Scientist: The target is a heavy-metal-associated domain-containing protein from Aeromonadales.

Target sequence: MKVRCDISGLDCPHCAAKLEGLLQKEFAGANLNFAMGSLVLDVNGDGDEEEIVAAAQKIADGFEDGISIELRD

Starting nanobody, numbered sequentially like the target: EVQLVESGGGLVQAGGSLRLSCAASGFTVRYTDMGWYRQAPGKQRVVVASIDPFGTTNYPDSVKGRFTISRDNAKNTVYLQMNSLKPEDTAVYYCAKRSGRTGLPTHWGQGTQVTVSS

This is the structural model for those sequences.
């Protein structure tokens, strides 16, 4: 299952790479595109996308203040 | 709201041990760069241990081998095990949440006093 998100509040590619690495430890996969402000999460099986986004937001909150992850329309 | 509450300080004789605890709320310790700092009277606050979300720890030479930072993610708590304590370890010890971007502290606890007598 892929969950597609918008991500904002990152201020450099190195910070984005660090956060991507944290997300990759907790999800089956994560791809963060800093230039596009996009995040794609791979999750095993099916699940509630809003709960998956909330889990990613908790990881981002631990990493740094001011990061927002939103489910893409 | 981010809160950090240290405990476990006290008076101990040289050569003794103490374990400090830092109960965290308002964020998840598992995903957070965390540090222990100390401040002796008239001195600057300095780092004595850090742990990042990947489990990587760092210590200055003055405490390396004697101090160990650890965490219990289920309790959202960070620990500092201090062994072979010396009078020069006497200080107020602080737990800190650190920026993942810079590694610099962004939030502090109120501190716990550690006094090591000879």
């Amino acid at each position: 299952m892929k969950v597609r998100c918008d991500i904002s509040g990152l201020d450099c590619p190195h910070c984005a790479a660090k956060l991507e690495g944290l997300l990759q430890k907790e999800f089956a996969g994560a791809n963060l595109n800093f230039a596009m402000g996009s995040l794609v999460l791979d999750v095993n099986g099916d699940g509630d996308e809003e709960e998956i986004v909330a889990a990613a937001q908790k990881i981002a909150d631990g990493f740094e203040d001011g990061i927002s992850i939103e489910l893409r329309d | 709201e981010v809160q950090l509450v240290e405990s476990g300080g006290g008076l101990v004789q040289a050569g003794g041990s103490l374990r400090l605890s830092c109960a965290a709320s308002g964020f998840t310790v598992r995903y957070t760069d965390m540090g222990w700092y100390r401040q002796a009277p008239g001195k600057q606050r300095v780092v004595v241990a850090s742990i990042d979300p990947f489990g990587t720890t760092n210590y200055p030479d003055s405490v390396k081998g004697r101090f160990t930072i650890s965490r219990d993610n289920a309790k959202n708590t960070v620990y500092l095990q201090m062994n072979s304590l010396k009078p020069e370890d006497t200080a107020v010890y602080y737990c800190a949440k650190r920026s993942g971007r810079t590694g610099l502290p962004t939030h502090w606890g109120q501190g716990t006093q550690v006094t090591v007598s000879s």

All structures and outcomes here are computational predictions, not measurements.

The first round puts phenylalanine in place of Thr32, in the binder's CDR1. What happens?

Colleague: The modelled interface deteriorates. Thr32 rests against the target's Gly62 and hydrogen-bonds to its backbone, whereas with phenylalanine the binder cannot be placed reliably. Glycine lets a partner come very close, so there may be too little room for a ring. The starting design remains the baseline.

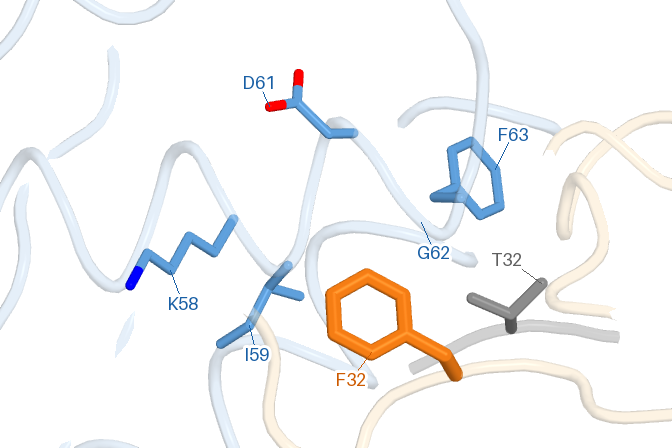
Phenylalanine in place of Thr32 near target Lys58, Ile59, Asp61, Gly62 and Phe63, with the old side chain gray, the new one orange and target residues blue. These views use one predicted model apiece and draw its polar contacts as dashes; the text follows the consensus of the predictions, so the two can differ.

Scientist: And tyrosine in place of Thr32?

Colleague: The modelled interface deteriorates here too, and no dependable binding arrangement emerges. Tyrosine has a hydroxyl, as threonine does, but at the far end of a bulky ring, where it probably cannot reproduce the bond to the target's Gly62.

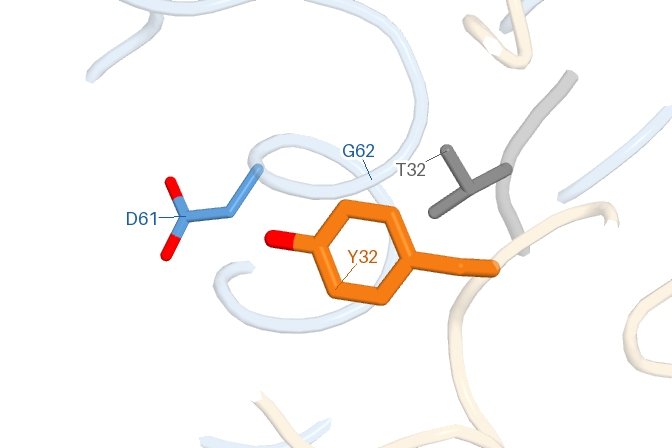
Tyrosine in place of Thr32, beside target Asp61 and Gly62.

Scientist: What about arginine in place of Tyr31 in CDR1, together with tyrosine in place of Arg101 in CDR3?

Colleague: With that pair, the modelled interface deteriorates. In the baseline, Tyr31 lies against the target's Glu26 and Ile59, while Arg101 touches target Cys15 and forms salt bridges with Asp11 and Glu64. The variant's placement is too uncertain to say what replaces those contacts, and neither mutation can be blamed alone.

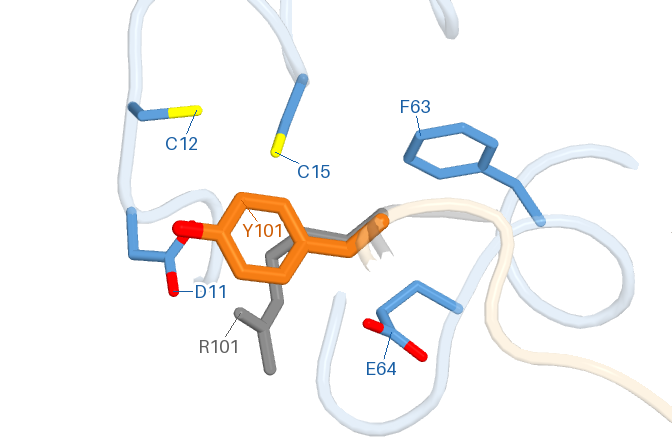
Tyrosine in place of Arg101, overlaid on the earlier design's pose near target Asp11, Cys12, Cys15, Phe63 and Glu64.

Scientist: Next come alanine in place of Thr32 and, in CDR2, isoleucine in place of Thr57. How do they fare?

Colleague: The modelled interface improves, and both mutations enter the baseline. Ala32 gives up the hydrogen bond to the target's Gly62 but still nestles against it. The binder's Tyr31 gains a backbone-to-backbone hydrogen bond with target Phe63, and its Lys97 now touches target Gly62 and bonds to the backbone of Asp61.

Binder position 57 has no lasting contact with the target before or after. That suggests the smaller alanine lets the loops settle closer, though this round does not separate the two mutations.

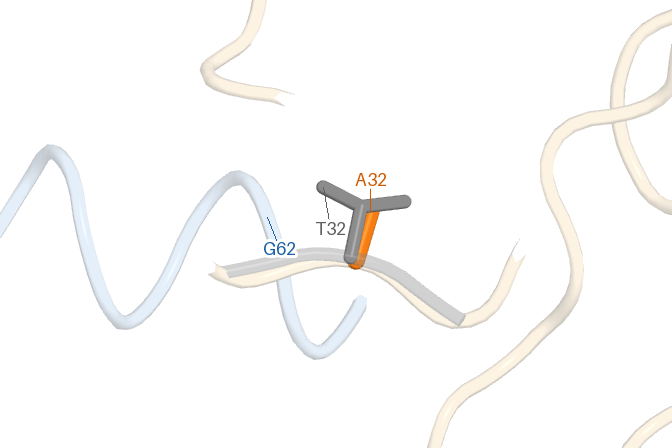
Alanine in place of Thr32, next to target Gly62.

Scientist: What does serine in place of Thr102 do in CDR3?

Colleague: It leaves the modelled interface essentially unchanged. Neither residue engages the target consistently, so the lost methyl group seems to matter little. The baseline keeps Thr102.

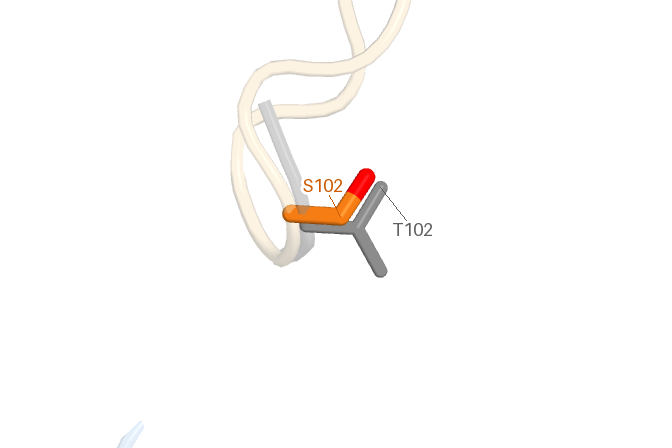
Serine in place of Thr102, with no target residue near enough to draw.

Scientist: And aspartate in place of Pro53, in CDR2?

Colleague: The modelled interface deteriorates. Like proline, aspartate contacts Leu22 on a target helix. It adds a salt bridge to target Lys18, which the binder's Phe54 now touches too, but the backbone bond between binder Tyr31 and target Phe63 disappears. Proline's rigid, nonpolar ring may suit the leucine and hold the loop in a way that a new charge pair cannot make up for.

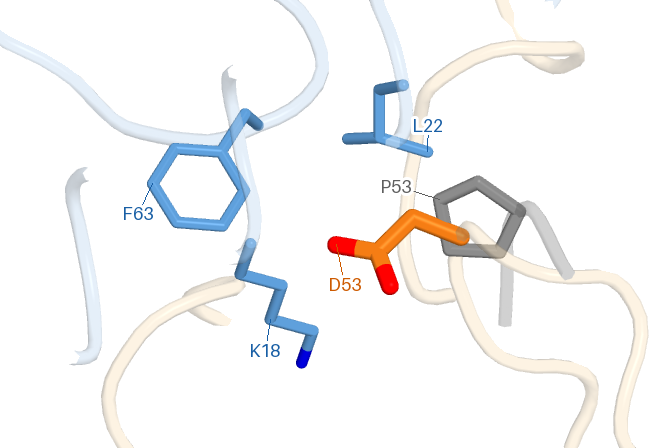
Aspartate in place of Pro53, among target Lys18, Leu22 and Phe63.

Scientist: Back in CDR1, what comes of aspartate in place of Arg30?

Colleague: This time the modelled interface improves, so Asp30 joins the baseline. Arg30 forms a salt bridge with the target's Glu26, while aspartate makes no persistent contact with the target. The contacts don't explain the gain, but that salt bridge appears dispensable.

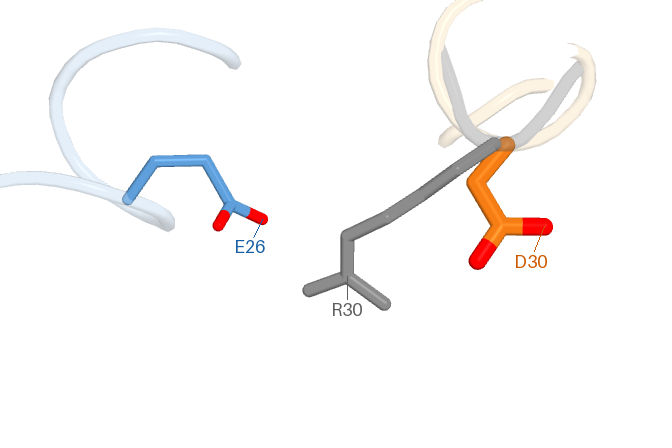
Aspartate in place of Arg30, shown with target Glu26.

Scientist: How about serine in place of Arg101, in CDR3?

Colleague: The modelled interface improves, and Ser101 is carried forward. Arginine's salt bridges to the target's Asp11 and Glu64 go, but serine hydrogen-bonds to Glu64 and stays against Cys15. A short polar side chain may fit this spot more easily than a long, flexible one whose charge is costly to remove from water.

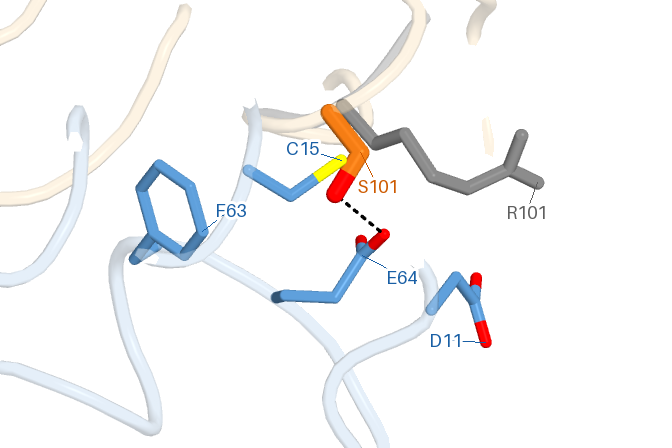
Serine in place of Arg101, near target Asp11, Cys15, Phe63 and Glu64.

Scientist: The next round puts arginine back in place of Asp30 and isoleucine in place of Pro53. What is the result?

Colleague: The modelled interface deteriorates sharply. Arg30 recovers its salt bridge with target Glu26. In this baseline Pro53 touches target Leu22 and hydrogen-bonds through its backbone to Lys25, but isoleucine leans on target Phe63 instead. The binder's Phe54 loses its hold on target Gly21 and Leu22, while its Tyr31 leaves target Lys58, meets Leu22 and hydrogen-bonds to Glu26.

This looks like CDR2 being dislodged from the helix. However, the round also reverses a favorable mutation, so isoleucine cannot take all the blame.

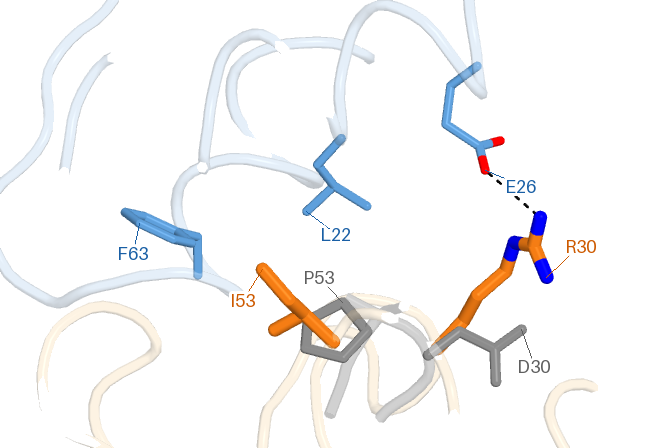
Isoleucine in place of Pro53 and arginine in place of Asp30, with target Leu22, Glu26 and Phe63.

Scientist: What about isoleucine in place of Tyr31, in CDR1?

Colleague: The modelled interface deteriorates severely. Tyr31 lies across the target's Glu26, Lys58 and Ile59, with its backbone bonded to that of Phe63. With isoleucine, the prediction settles on no trustworthy arrangement. A shorter, branched side chain presumably cannot cover the surface that the broad aromatic ring does.

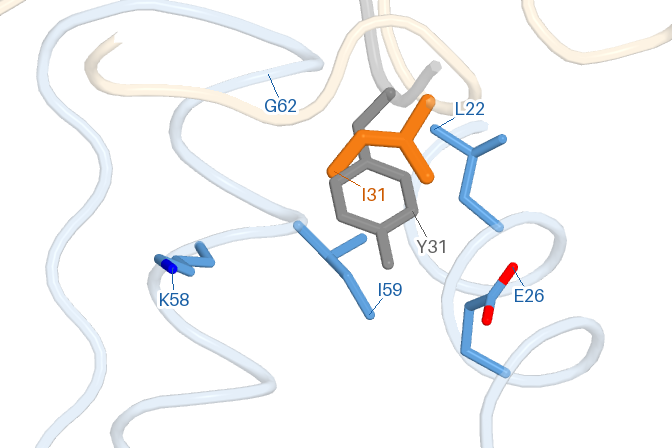
Isoleucine in place of Tyr31, amid target Leu22, Glu26, Lys58, Ile59 and Gly62.

Scientist: And next door, valine in place of Ala32?

Colleague: Again the modelled interface deteriorates by a wide margin. Valine still touches the target's Gly62, but binder Tyr31 loses its contact with target Lys58 and its backbone bond to Phe63, gaining a hydrogen bond to Glu26. Binder Lys97 also loses its bond to the backbone of target Asp61.

The lost hydrogen bonds are the very ones that appear in the round introducing alanine. Valine is shaped much like threonine, which supports the idea that a branched side chain here holds the chains apart.

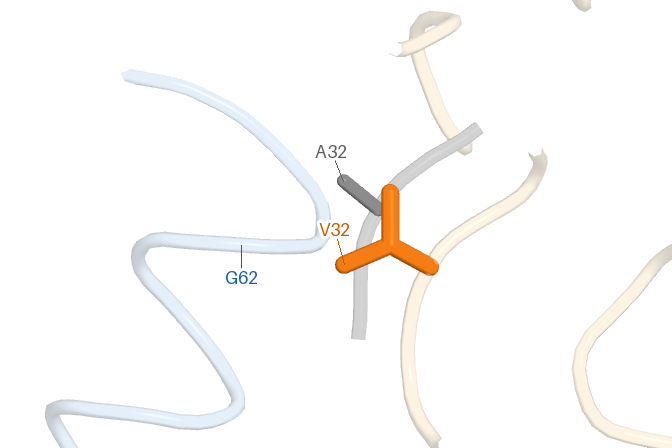
Valine in place of Ala32, beside target Gly62.

Scientist: In CDR2, what follows from valine in place of Pro53 plus tyrosine in place of Phe54?

Colleague: The modelled interface deteriorates. Valine keeps the contact with target Leu22 but lacks the backbone bond to Lys25. Tyrosine reaches target Leu22 and Lys25, as phenylalanine does, but not Gly21. Farther off, binder Tyr31 loses its backbone bond to target Phe63, and binder Ser101 parts from target Cys15. The disturbance seems to spread across the loops, and either mutation could be responsible.

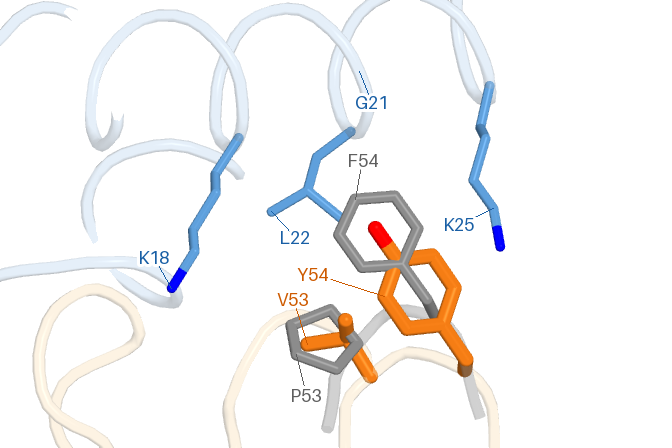
Valine in place of Pro53 and tyrosine in place of Phe54, near target Lys18, Gly21, Leu22 and Lys25.

Scientist: How does tyrosine in place of Ser99 fare in CDR3?

Colleague: The modelled interface deteriorates greatly. Serine hydrogen-bonds to Glu64 in a target loop, whereas tyrosine only rests against it. The backbone of binder Ser101 picks up a bond to that glutamate, without rescuing the design. The carboxylate probably favors a small hydroxyl donor close by over a large ring.

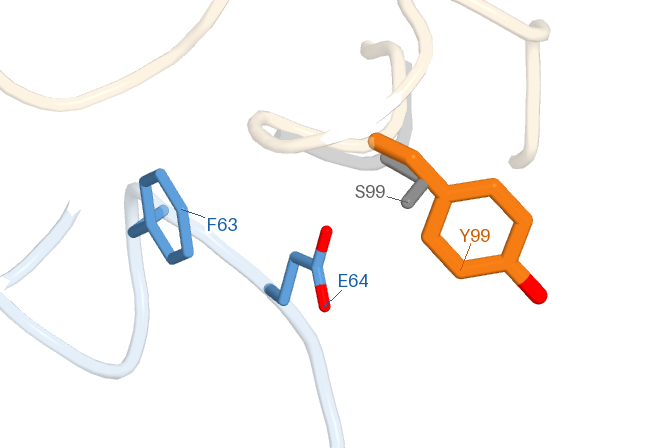
Tyrosine in place of Ser99, next to target Phe63 and Glu64.

Scientist: Further along CDR3, what about serine in place of Thr106?

Colleague: The modelled interface holds about level. Either residue only grazes the target's Asp65. The binder's His107 gains a hydrogen bond to that aspartate with no evident benefit, and Thr106 stays in the baseline.

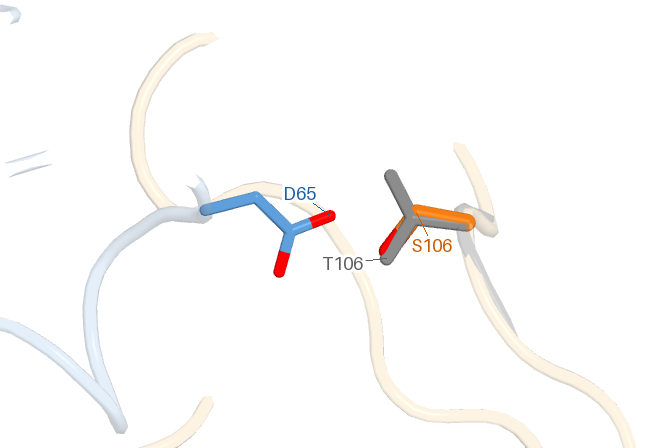
Serine in place of Thr106, shown with target Asp65.

Scientist: What if valine in place of Ala32 comes with lysine in place of Pro53?

Colleague: Then the modelled interface deteriorates steeply. The baseline has Ala32 against target Gly62 and Pro53 engaging target Leu22 and Lys25, but the variant has no reliable position on the target. Valine alone already does great harm, so lysine's share is unknown.

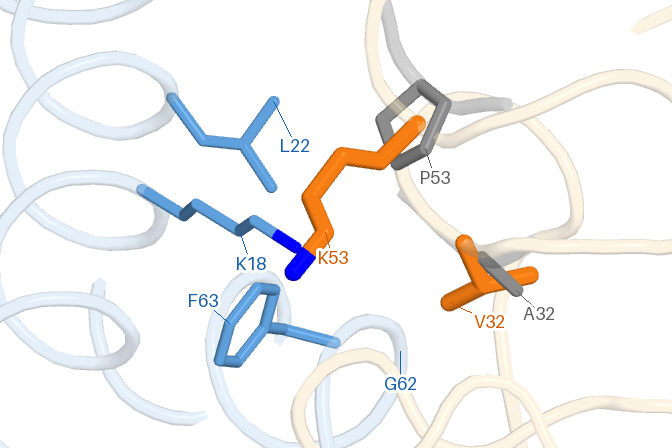
Valine in place of Ala32 and lysine in place of Pro53, overlaid on the earlier design's pose near target Lys18, Leu22, Gly62 and Phe63.

Scientist: And glutamine in place of Pro53, by itself?

Colleague: The modelled interface deteriorates. Glutamine still meets the target's Leu22, but the backbone bond to Lys25 goes, and binder Phe54 slips off target Gly21. Since neutral glutamine and charged aspartate both fall short, the likelier problem is losing proline's shape and rigidity. The baseline stands.

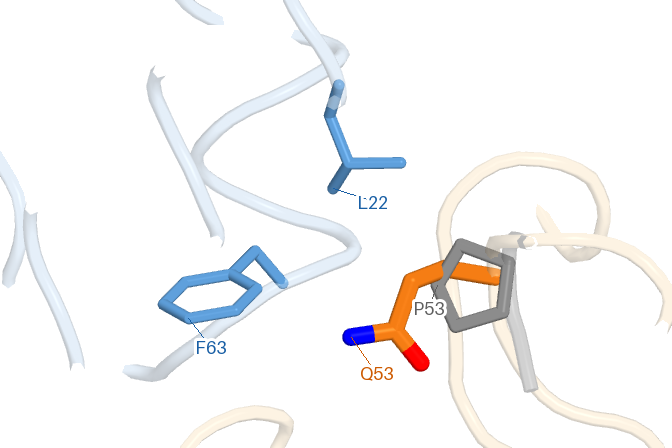
Glutamine in place of Pro53, near target Leu22 and Phe63.

Scientist: Which design comes out best overall?

Colleague: The one with aspartate in place of Arg30, alanine in place of Thr32, isoleucine in place of Thr57 and serine in place of Arg101. Its modelled interface improves greatly on the starting one and is predicted with confidence.

Its sequence: EVQLVESGGGLVQAGGSLRLSCAASGFTVDYADMGWYRQAPGKQRVVVASIDPFGTINYPDSVKGRFTISRDNAKNTVYLQMNSLKPEDTAVYYCAKRSGSTGLPTHWGQGTQVTVSS

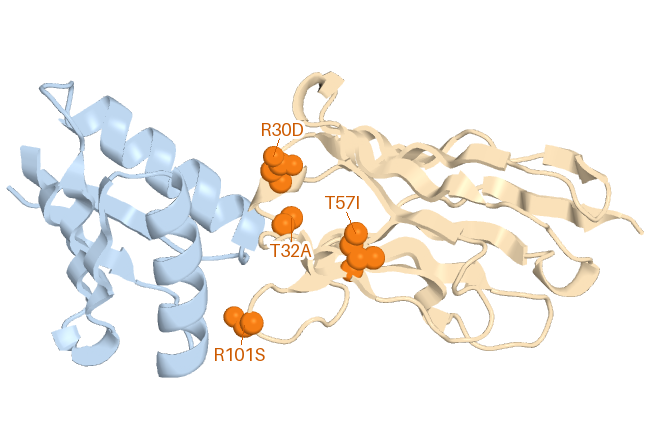
The whole final complex, with the target pale blue, the binder pale orange and side chains that differ from the start as orange spheres.

Scientist: So what does this target want from a binder?

Colleague: The predictions favor a close approach to the target's stretch from Asp61 to Asp65. In CDR1, that means a small Ala32 facing target Gly62 and an aromatic Tyr31 spanning target Glu26, Lys58 and Ile59, its backbone bonded to Phe63. In CDR2, they favor rigid Pro53 beside Phe54, together covering the target helix at Gly21, Leu22 and Lys25.

In CDR3, they favor the short hydroxyl side chains of Ser99 and Ser101 at target Glu64. The binder's Lys97 pairs with target Asp65, and the backbone of its Gly100 bonds to target Lys18 and Phe63, though no round varies either binder position.

The predictions argue against branching or bulk at binder position 32, a ring at 99, and replacing Tyr31 or Pro53. They also caution against chasing salt bridges: the modelled interface improves without those of Arg30 and Arg101, so snug fit and backbone hydrogen bonds appear to matter more here.